Antibody substitutions against a bacterial DUF7689 domain-containing protein

The target, a DUF7689 domain-containing protein: MHTFFPMLQSSAYKVTSPATIEYNCIAWAAGDTETWWWPDPFDQYFWPLGILREETIDAFVKAFEFLGYTICRDANYETGYEKVAIYAKPDGRPTHAARQIDSEKWTSKIGRLEDIEHGINSLSGAIYGVPIVYMKRPKG

The starting antibody Fv, numbered sequentially along each chain: VH: EVQLVQSGAEVKKPGASVKVSCKASGYNILLFFLYWVRQAPGQGLEWIGEILSYQGDINFNEKFKSRATLTVDTSTSTAYLELSSLRSEDTAVYYCARPDDWEYWGQGTLVTVSS VL: DIQMTQSPSSLSASVGDRVTITCKASQNINKYLAWFQQKPGKAPKGLIRSEGSLQSGVPSRFSGSGSGTDFTLTISSLQPEDFATYYCQQDGDTTYTFGQGTKVEIK

Here is the predicted structure of the unmutated complex.
Amino acid sequence: MHTFFPMLQSSAYKVTSPATIEYNCIAWAAGDTETWWWPDPFDQYFWPLGILREETIDAFVKAFEFLGYTICRDANYETGYEKVAIYAKPDGRPTHAARQIDSEKWTSKIGRLEDIEHGINSLSGAIYGVPIVYMKRPKG
Amino acid sequence: EVQLVQSGAEVKKPGASVKVSCKASGYNILLFFLYWVRQAPGQGLEWIGEILSYQGDINFNEKFKSRATLTVDTSTSTAYLELSSLRSEDTAVYYCARPDDWEYWGQGTLVTVSS
Amino acid sequence: DIQMTQSPSSLSASVGDRVTITCKASQNINKYLAWFQQKPGKAPKGLIRSEGSLQSGVPSRFSGSGSGTDFTLTISSLQPEDFATYYCQQDGDTTYTFGQGTKVEIK
């Protein structure tokens, strides 16, 4: 874990589920623990019908918009809302998404590794990039 | 690579308007907040407002709300700040910025208001 | 309007010194306060995000602390490149407010 994520060593994190291949970080962020979501060009993974199947921020924004999210300014906790963050490399290619748990913590699935609770920037780095788009929807 | 390039310096008379441009490259300007900040000579930073074109979200510092207009032309990837009814205290360097983890600022545009 | 007041307005320090800059909000802003650095003739640069983490590429000698109304930026061991003016920024609503700035001069 720490060898791949140097920012994670300097911050608190907690493993919350074992590694599985049943779902990925965007599926989990969308509340789906049974399906791997990815907009791959070979149609290998689920992606919502009618949403552009492309490995871009635009496609991820539209997928979360389909789930009732709208773009918001930051990672700050807003009472009555639930937030997601889309991570990208410097070239803008999306790498994963995280879901806000509370005012301090986010949770994501790290590829095929364990689900973890972490700070918004604990996964930042060369492999996963940084969080660049935040989106929110009303709770409930 | 992300860049924000602003228009050149302007000299204006009191009562006129100014329109400062901020051309974005290396990303989709539609999907990100862009905010404007100014700095009068020898003084601190002052936030003017922000725009998210994708959703039509525009927020202002109340001080500027009646005189400022923020727009984005997505076909040219260019944001604009227009400030009307200029006064001498509006003399400042005006910056555009994209506030995220990579935090990108324009180079600044000096607007001088003098009679 | 939330007002942000920084102290001191300026200070002089030697390389290696621990420098502390404070920022007070006129009302509770929870933890949502960012810090910026600005060198002469340059655009501002983010140092510490409103959620408390360092911006990418910012040296670990910079740290932020505080919540509610009282906040602190600390430079643990001042370096020559840290000569600059520092600003806090309130970031907890649909508006932003900057402090008036603290100029740090190297002796």

Every structure and binding effect here was computed rather than measured, so take each as a prediction.

1. So here was the deal with heavy-chain asparagine 28 to histidine and leucine 31 to lysine: predicted binding was far worse. Asn28 had hydrogen-bonded to the target's Asp58, and Leu31 had rested against its helical Ile57, Asp58 and Val61. The new design could not be placed reliably. Lysine may have suited that partly hydrophobic patch poorly, but either substitution could have been responsible.

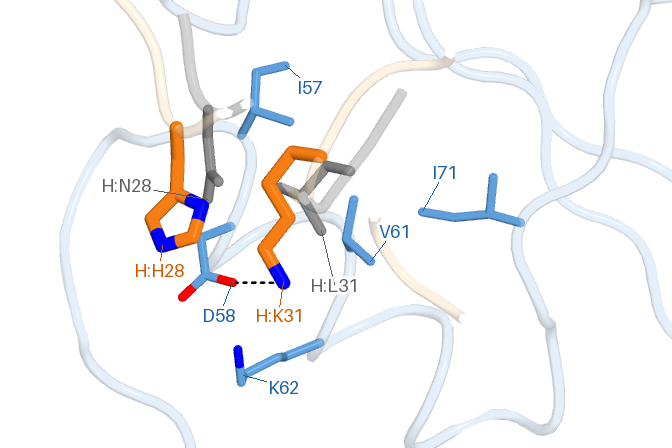
Heavy-chain leucine 31 to lysine and asparagine 28 to histidine by target Ile57, Asp58 and Val61, with old side chains gray, new ones orange and target residues blue. Only one of the repeated predictions is pictured each time, with dashes for its possible hydrogen bonds; the text goes by what most predictions agree on, which may be fewer bonds.

2. Bearing heavy-chain tyrosine 54 to phenylalanine and light-chain glycine 92 to isoleucine, the binder was predicted to bind far less strongly. Tyr54, in CDR-H2, had lain against the target's Val61, Glu65 and Ile71 and hydrogen-bonded to Glu65, which phenylalanine cannot do. Gly92 had made no consistent contact, though isoleucine might have strained its loop. No dependable complex emerged to separate these explanations.

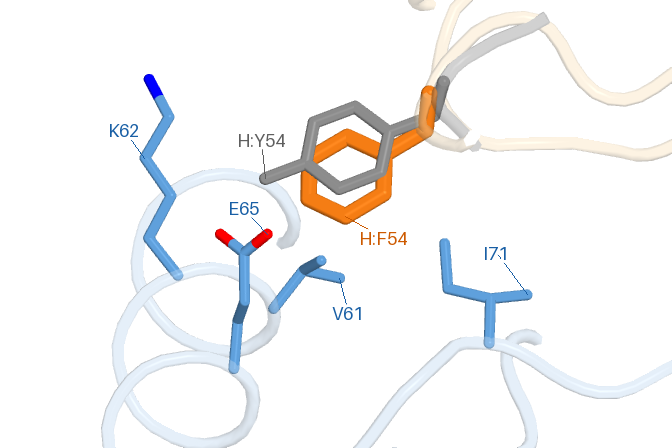
Heavy-chain tyrosine 54 to phenylalanine, with target Val61, Glu65 and Ile71.

3. It seemed that heavy-chain aspartate 101 to tyrosine and light-chain threonine 95 to methionine left predicted affinity higher. In CDR-H3, Asp101 had met the target's Val130 and Pro131; tyrosine met only Val130. Light-chain position 95 grazed the target's Arg73 before and after. Light-chain Lys31 lost its salt bridge to target Glu104, and Ser50 its hydrogen bond to target Asn76. The contacts did not explain the gain, although removing charge from a hydrophobic surface may have helped. This design became the incumbent, the best so far.

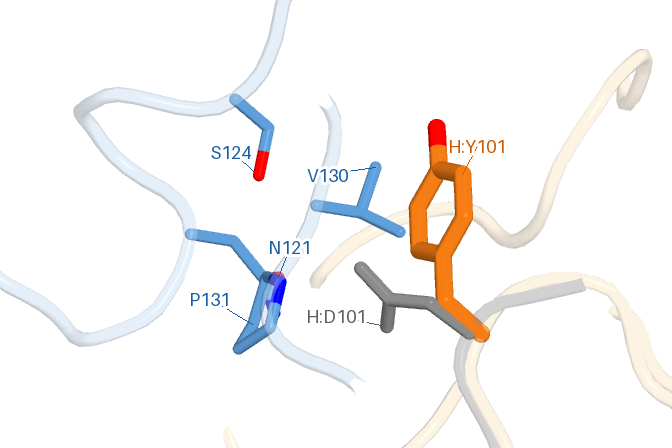
Heavy-chain aspartate 101 to tyrosine, with target Asn121, Val130 and Pro131.

4. With light-chain tyrosine 32 to threonine and aspartate 91 to histidine, the modelled interaction was undermined. Threonine still touched the target's Asn76 but lacked the hydrogen bond that Tyr32, in CDR-L1, had made to the backbone of target Tyr77. His91 traded a backbone hydrogen bond with Asn76 for packing and a hydrogen bond with target Asp74. Neither that nor the restored light-chain Lys31 salt bridge apparently compensated, and the incumbent stayed.

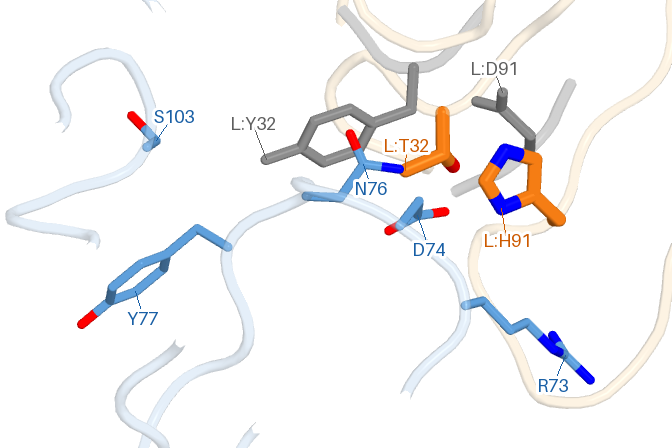
Light-chain tyrosine 32 to threonine and aspartate 91 to histidine, with target Asp74, Asn76 and Tyr77.

5. Carrying heavy-chain asparagine 28 to arginine and light-chain tyrosine 32 to tryptophan, the binder formed a weaker predicted interaction than the incumbent. Arg28 turned a marginal contact with the target's Asp58 into a salt bridge. Trp32 stayed against target Asn76 but lost the bond to Tyr77, suggesting that a larger ring could not stand in for a well-placed hydroxyl.

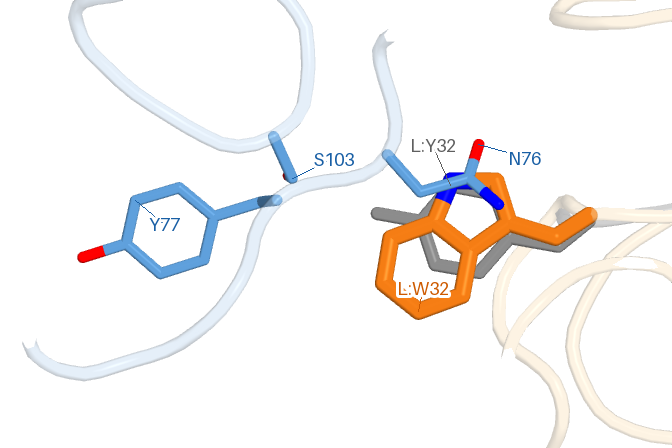
Light-chain tyrosine 32 to tryptophan, with target Asn76 and Tyr77.

6. Here was the story with light-chain tyrosine 32 to arginine and glycine 92 to proline: predicted binding was worse. Arginine likewise touched the target's Asn76 without bonding to Tyr77. Pro92 gave up glycine's faint contact with Asn76, and neighbouring Asp91 lost its backbone hydrogen bond to that residue, perhaps because proline constrained CDR-L3.

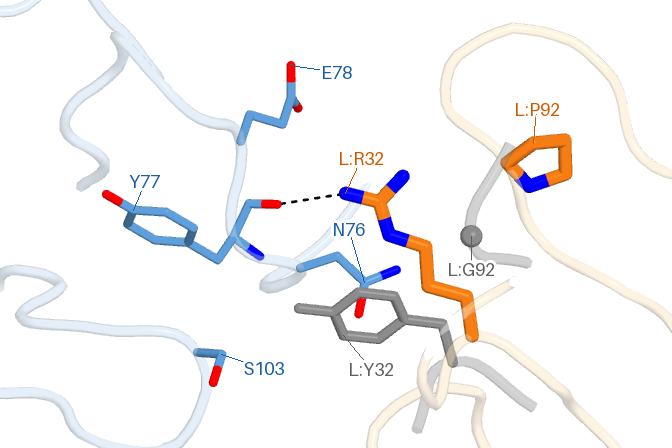
Light-chain tyrosine 32 to arginine and glycine 92 to proline, with target Asn76 and Tyr77.

7. Bearing heavy-chain phenylalanine 32 to leucine and glutamate 50 to isoleucine, the binder was expected to bind far less strongly. Phe32 had covered the target's Ile132 and Val133, and Glu50 had formed a salt bridge with its Arg73. The model found no trustworthy arrangement afterwards. Losing the ring, the charge partner or both could have accounted for that.

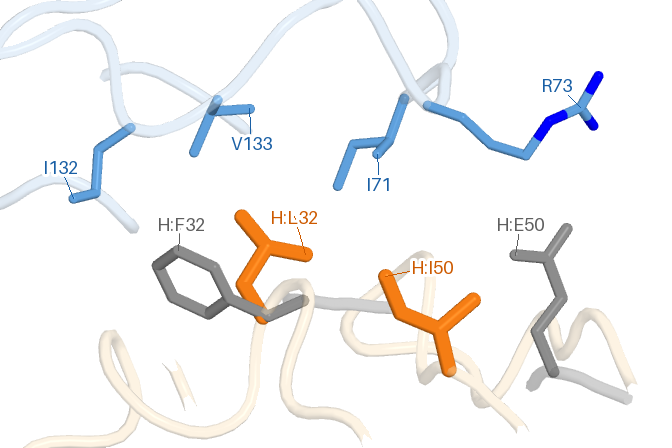
Heavy-chain phenylalanine 32 to leucine and glutamate 50 to isoleucine, with target Arg73, Ile132 and Val133.

8. Heavy-chain aspartate 100 to serine and light-chain threonine 94 to valine appeared to leave predicted affinity about where it was. Asp100 had brushed the target's Ile132, and serine brushed both that and Pro131. Val94 kept the hydrogen bond to target Arg73, understandably, since it came from the binder's backbone. The incumbent was retained.

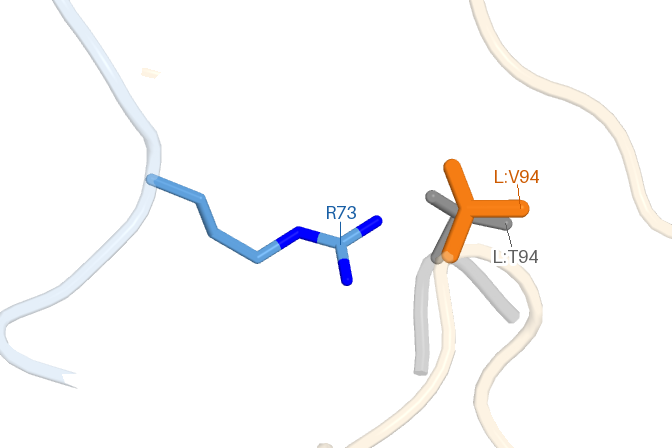
Light-chain threonine 94 to valine, with target Arg73.

9. Due to heavy-chain leucine 52 to glutamine and aspartate 57 to tyrosine, the computed interaction was weakened. Gln52 sat against the target's Ile71 as leucine had, while position 57 swapped a slight contact with Ile71 for one with Arg73. Heavy-chain Leu31 gained packing and the light-chain Lys31 salt bridge returned, so the contacts offered little explanation. Possibly polar glutamine was a poorer partner for isoleucine.

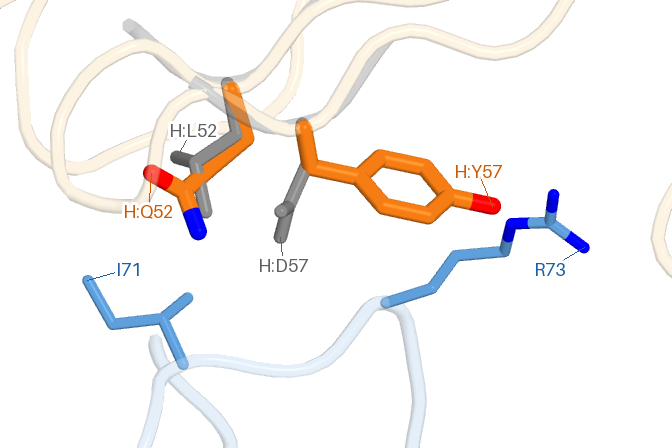
Heavy-chain leucine 52 to glutamine and aspartate 57 to tyrosine, with target Ile71 and Arg73.

10. Carrying light-chain aspartate 91 to serine and threonine 94 to asparagine, the binder formed a stronger predicted interaction than the incumbent. Both positions kept their backbone hydrogen bonds, to the target's Asn76 and Arg73 respectively, and light-chain Met95 added one to Arg73. Heavy-chain Tyr101 spread onto target Asn121 and Pro131, while Trp102 left target Pro90. Asp91 had started out near the target's Asp74, so serine may have relieved repulsion. Both substitutions were carried forward.

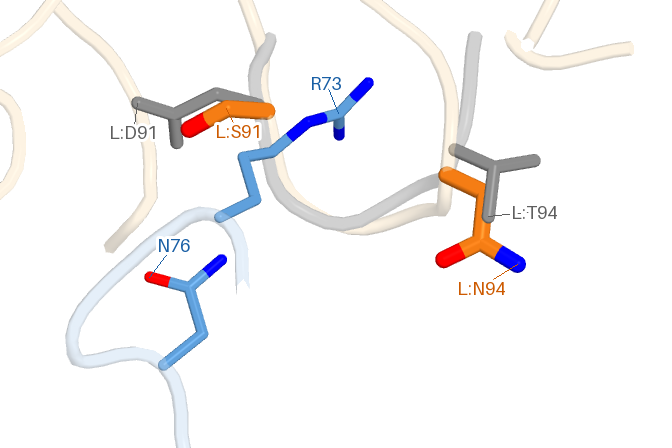
Light-chain aspartate 91 to serine and threonine 94 to asparagine, with target Arg73 and Asn76.

11. So here was the deal with light-chain arginine 49 to threonine and methionine 95 to proline: predicted binding was far worse. Framework position 49 lost only a glancing contact with the target's Asn121. Pro95, however, lost the backbone hydrogen bond to target Arg73, as did neighbouring Asn94, suggesting that proline had reshaped the loop. Heavy-chain Tyr101 also left target Pro131, although Trp102 gained packing.

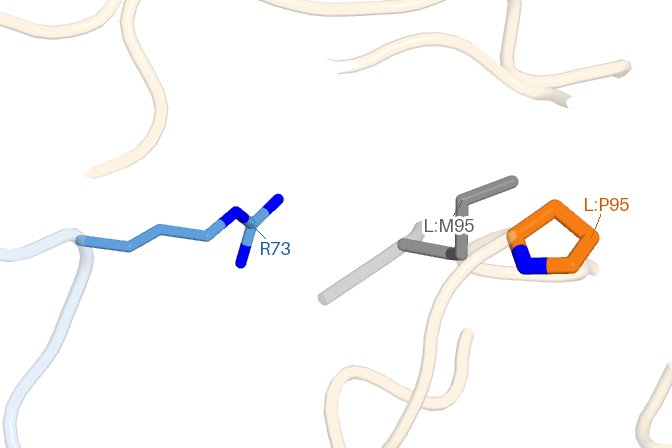
Light-chain methionine 95 to proline, with target Arg73.

12. Bearing heavy-chain tyrosine 54 to isoleucine and tyrosine 101 to glutamate, the binder was predicted to bind less strongly. Ile54 lost the target's Val61 and the hydrogen bond to Glu65, and only skimmed Glu65 and Ile71. Glu101 kept target Val130 and Pro131, left Asn121 and hydrogen-bonded to Tyr134. Heavy-chain Trp102 packed more widely, but the lost ring at 54 or the renewed charge at 101 probably outweighed that.

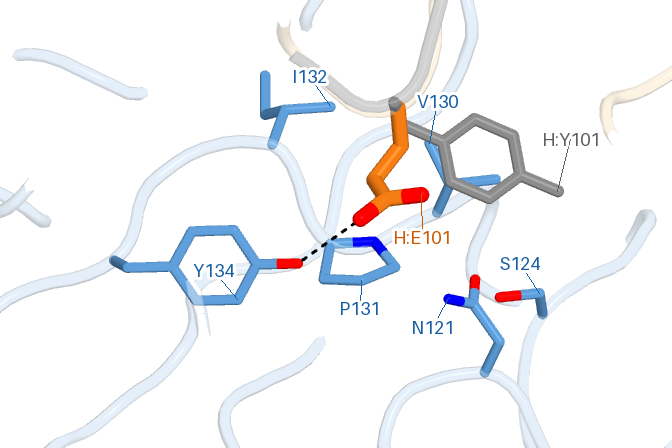
Heavy-chain tyrosine 101 to glutamate, with target Asn121, Val130, Pro131 and Tyr134.

13. It seemed that heavy-chain aspartate 100 to glycine and light-chain glutamate 51 to glutamine left predicted affinity higher. Gly100 dropped a faint contact with the target's Ile132. In CDR-L2, Glu51 had packed against target Ile120 and Asn121 and hydrogen-bonded to the latter; glutamine merely grazed target Ala75. Contacts could not account for this gain. Shedding negative charge might have helped, though serine at 100 had brought no clear benefit in design 8. This became the incumbent.

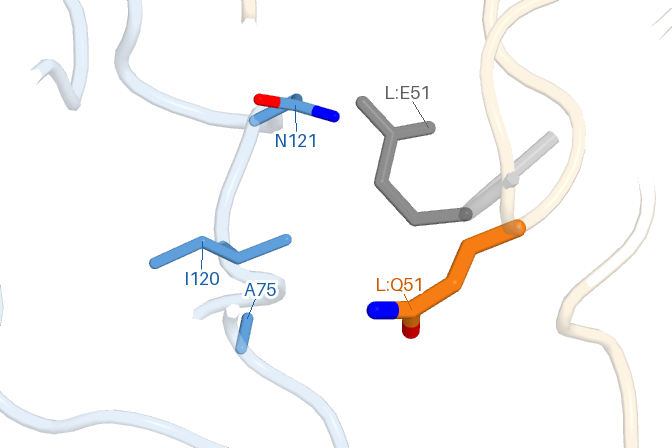
Light-chain glutamate 51 to glutamine, with target Ala75, Ile120 and Asn121.

14. With heavy-chain phenylalanine 33 to tyrosine and light-chain serine 91 to aspartate, the modelled interaction was undermined. Tyr33 still lay against the target's Cys72 and Arg73, and Asp91 kept the backbone bond to its Asn76. Yet light-chain Asp93, Asn94 and Met95 all lost their backbone hydrogen bonds to Arg73, which instead gained packing from heavy-chain Tyr35 and Pro99. The added hydroxyl or the restored charge may have unsettled the arginine.

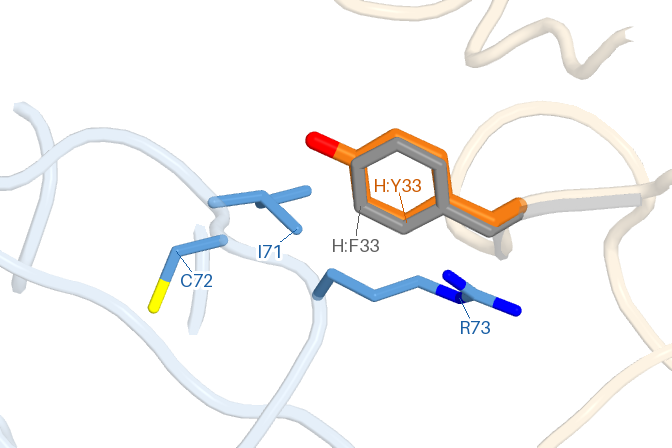
Heavy-chain phenylalanine 33 to tyrosine, with target Cys72 and Arg73.

15. Carrying light-chain tyrosine 32 to threonine and serine 53 to threonine, the binder formed a weaker predicted interaction than the incumbent. Thr32 lost the bond to the target's Tyr77 and scarcely reached Asn76, while Thr53 lost serine's hydrogen bond to target Asn121. Light-chain Ser91, Asp93 and Met95 also lost backbone bonds, as though the whole light-chain grip had loosened.

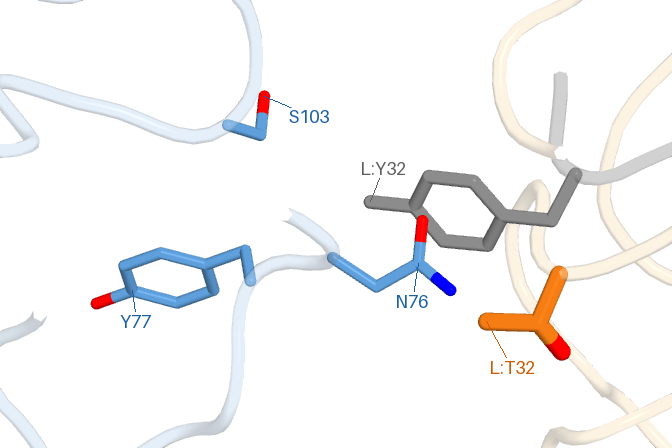
Light-chain tyrosine 32 to threonine, with target Asn76 and Tyr77.

16. Here was the story with light-chain serine 91 to tyrosine and aspartate 93 to tryptophan: predicted binding was worse. Tyr91 pressed against the target's Asn76 in place of the backbone hydrogen bond. Trp93 only brushed target Arg73, and both it and Met95 lost their backbone bonds there. Bulky rings plausibly held CDR-L3 too far away.

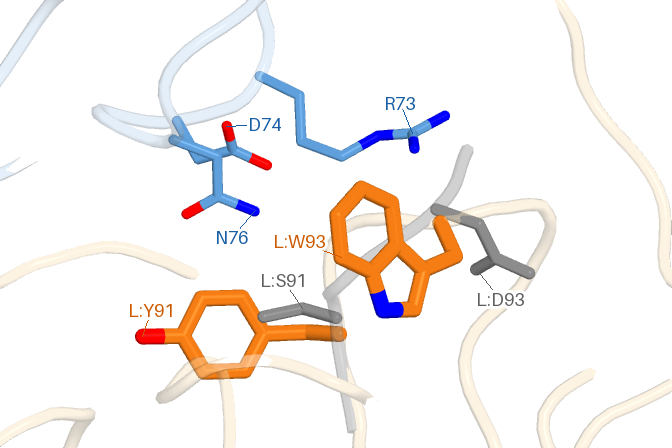
Light-chain serine 91 to tyrosine and aspartate 93 to tryptophan, with target Arg73 and Asn76.

17. Bearing light-chain lysine 31 to histidine and tyrosine 32 to phenylalanine, the binder was expected to bind less strongly. His31 reduced the salt bridge with the target's Glu104 to a slight touch. Phe32 kept its packing against target Asn76 but had no hydroxyl to offer the Tyr77 backbone. Either loss could have mattered.

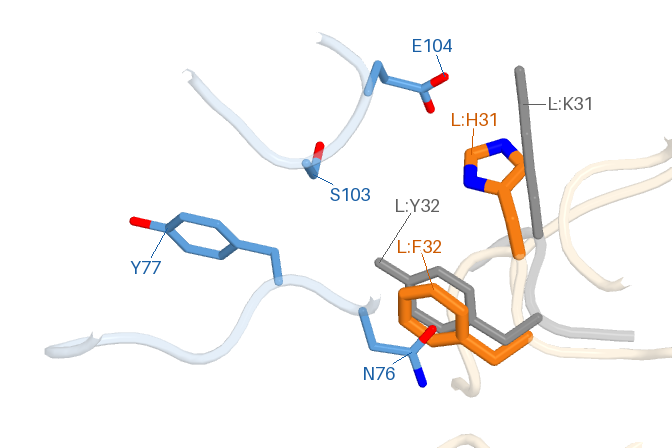
Light-chain lysine 31 to histidine and tyrosine 32 to phenylalanine, with target Asn76, Tyr77 and Glu104.

The best overall was design 13, with a confidently modelled interface and far better predicted binding than the start. It carried heavy-chain Gly100 and Tyr101 and light-chain Gln51, Ser91, Asn94 and Met95.

Its sequence: VH: EVQLVQSGAEVKKPGASVKVSCKASGYNILLFFLYWVRQAPGQGLEWIGEILSYQGDINFNEKFKSRATLTVDTSTSTAYLELSSLRSEDTAVYYCARPGYWEYWGQGTLVTVSS VL: DIQMTQSPSSLSASVGDRVTITCKASQNINKYLAWFQQKPGKAPKGLIRSQGSLQSGVPSRFSGSGSGTDFTLTISSLQPEDFATYYCQQSGDNMYTFGQGTKVEIK

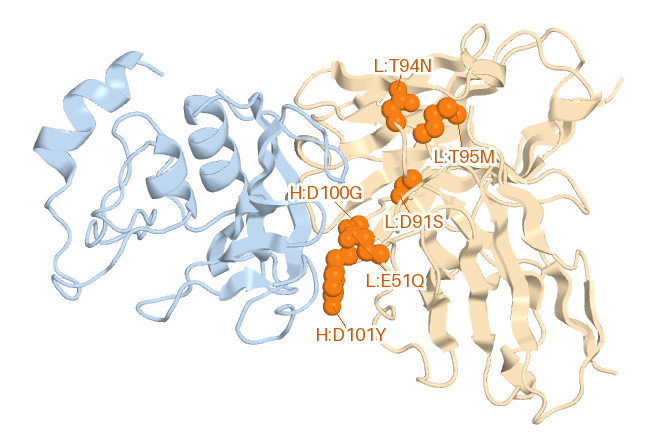
The final complex, with the target pale blue, the binder pale orange and side chains that differ from the start as orange spheres.

What did this target want? Substitutions came in pairs, so individual preferences remained inferences. Around the target's Arg73, the predictions favored acidic heavy-chain Glu50, aromatic heavy-chain Phe33 and light-chain Tyr96, and backbone hydrogen bonds from light-chain positions 93 to 95. Near target Asp74 and Asn76, they favored a small, neutral side chain at light-chain 91.

They also favored tyrosines that both packed and hydrogen-bonded: heavy-chain Tyr54 at target Glu65, and light-chain Tyr32 at target Asn76 and Tyr77. The target's hydrophobic patches were matched by heavy-chain Leu52 at Ile71 and by aromatic heavy-chain Phe32, Tyr101 and Trp102 along Val130 to Val133. Heavy-chain Leu31 and Gln55 and light-chain Lys31 and Ser53 completed the interface.

The predictions argued against replacing those hydrogen-bonding tyrosines, putting proline or extra rings into CDR-L3, and placing charge at heavy-chain 31 or 101 or light-chain 91. A new salt bridge or extra packing was no guarantee of better predicted binding.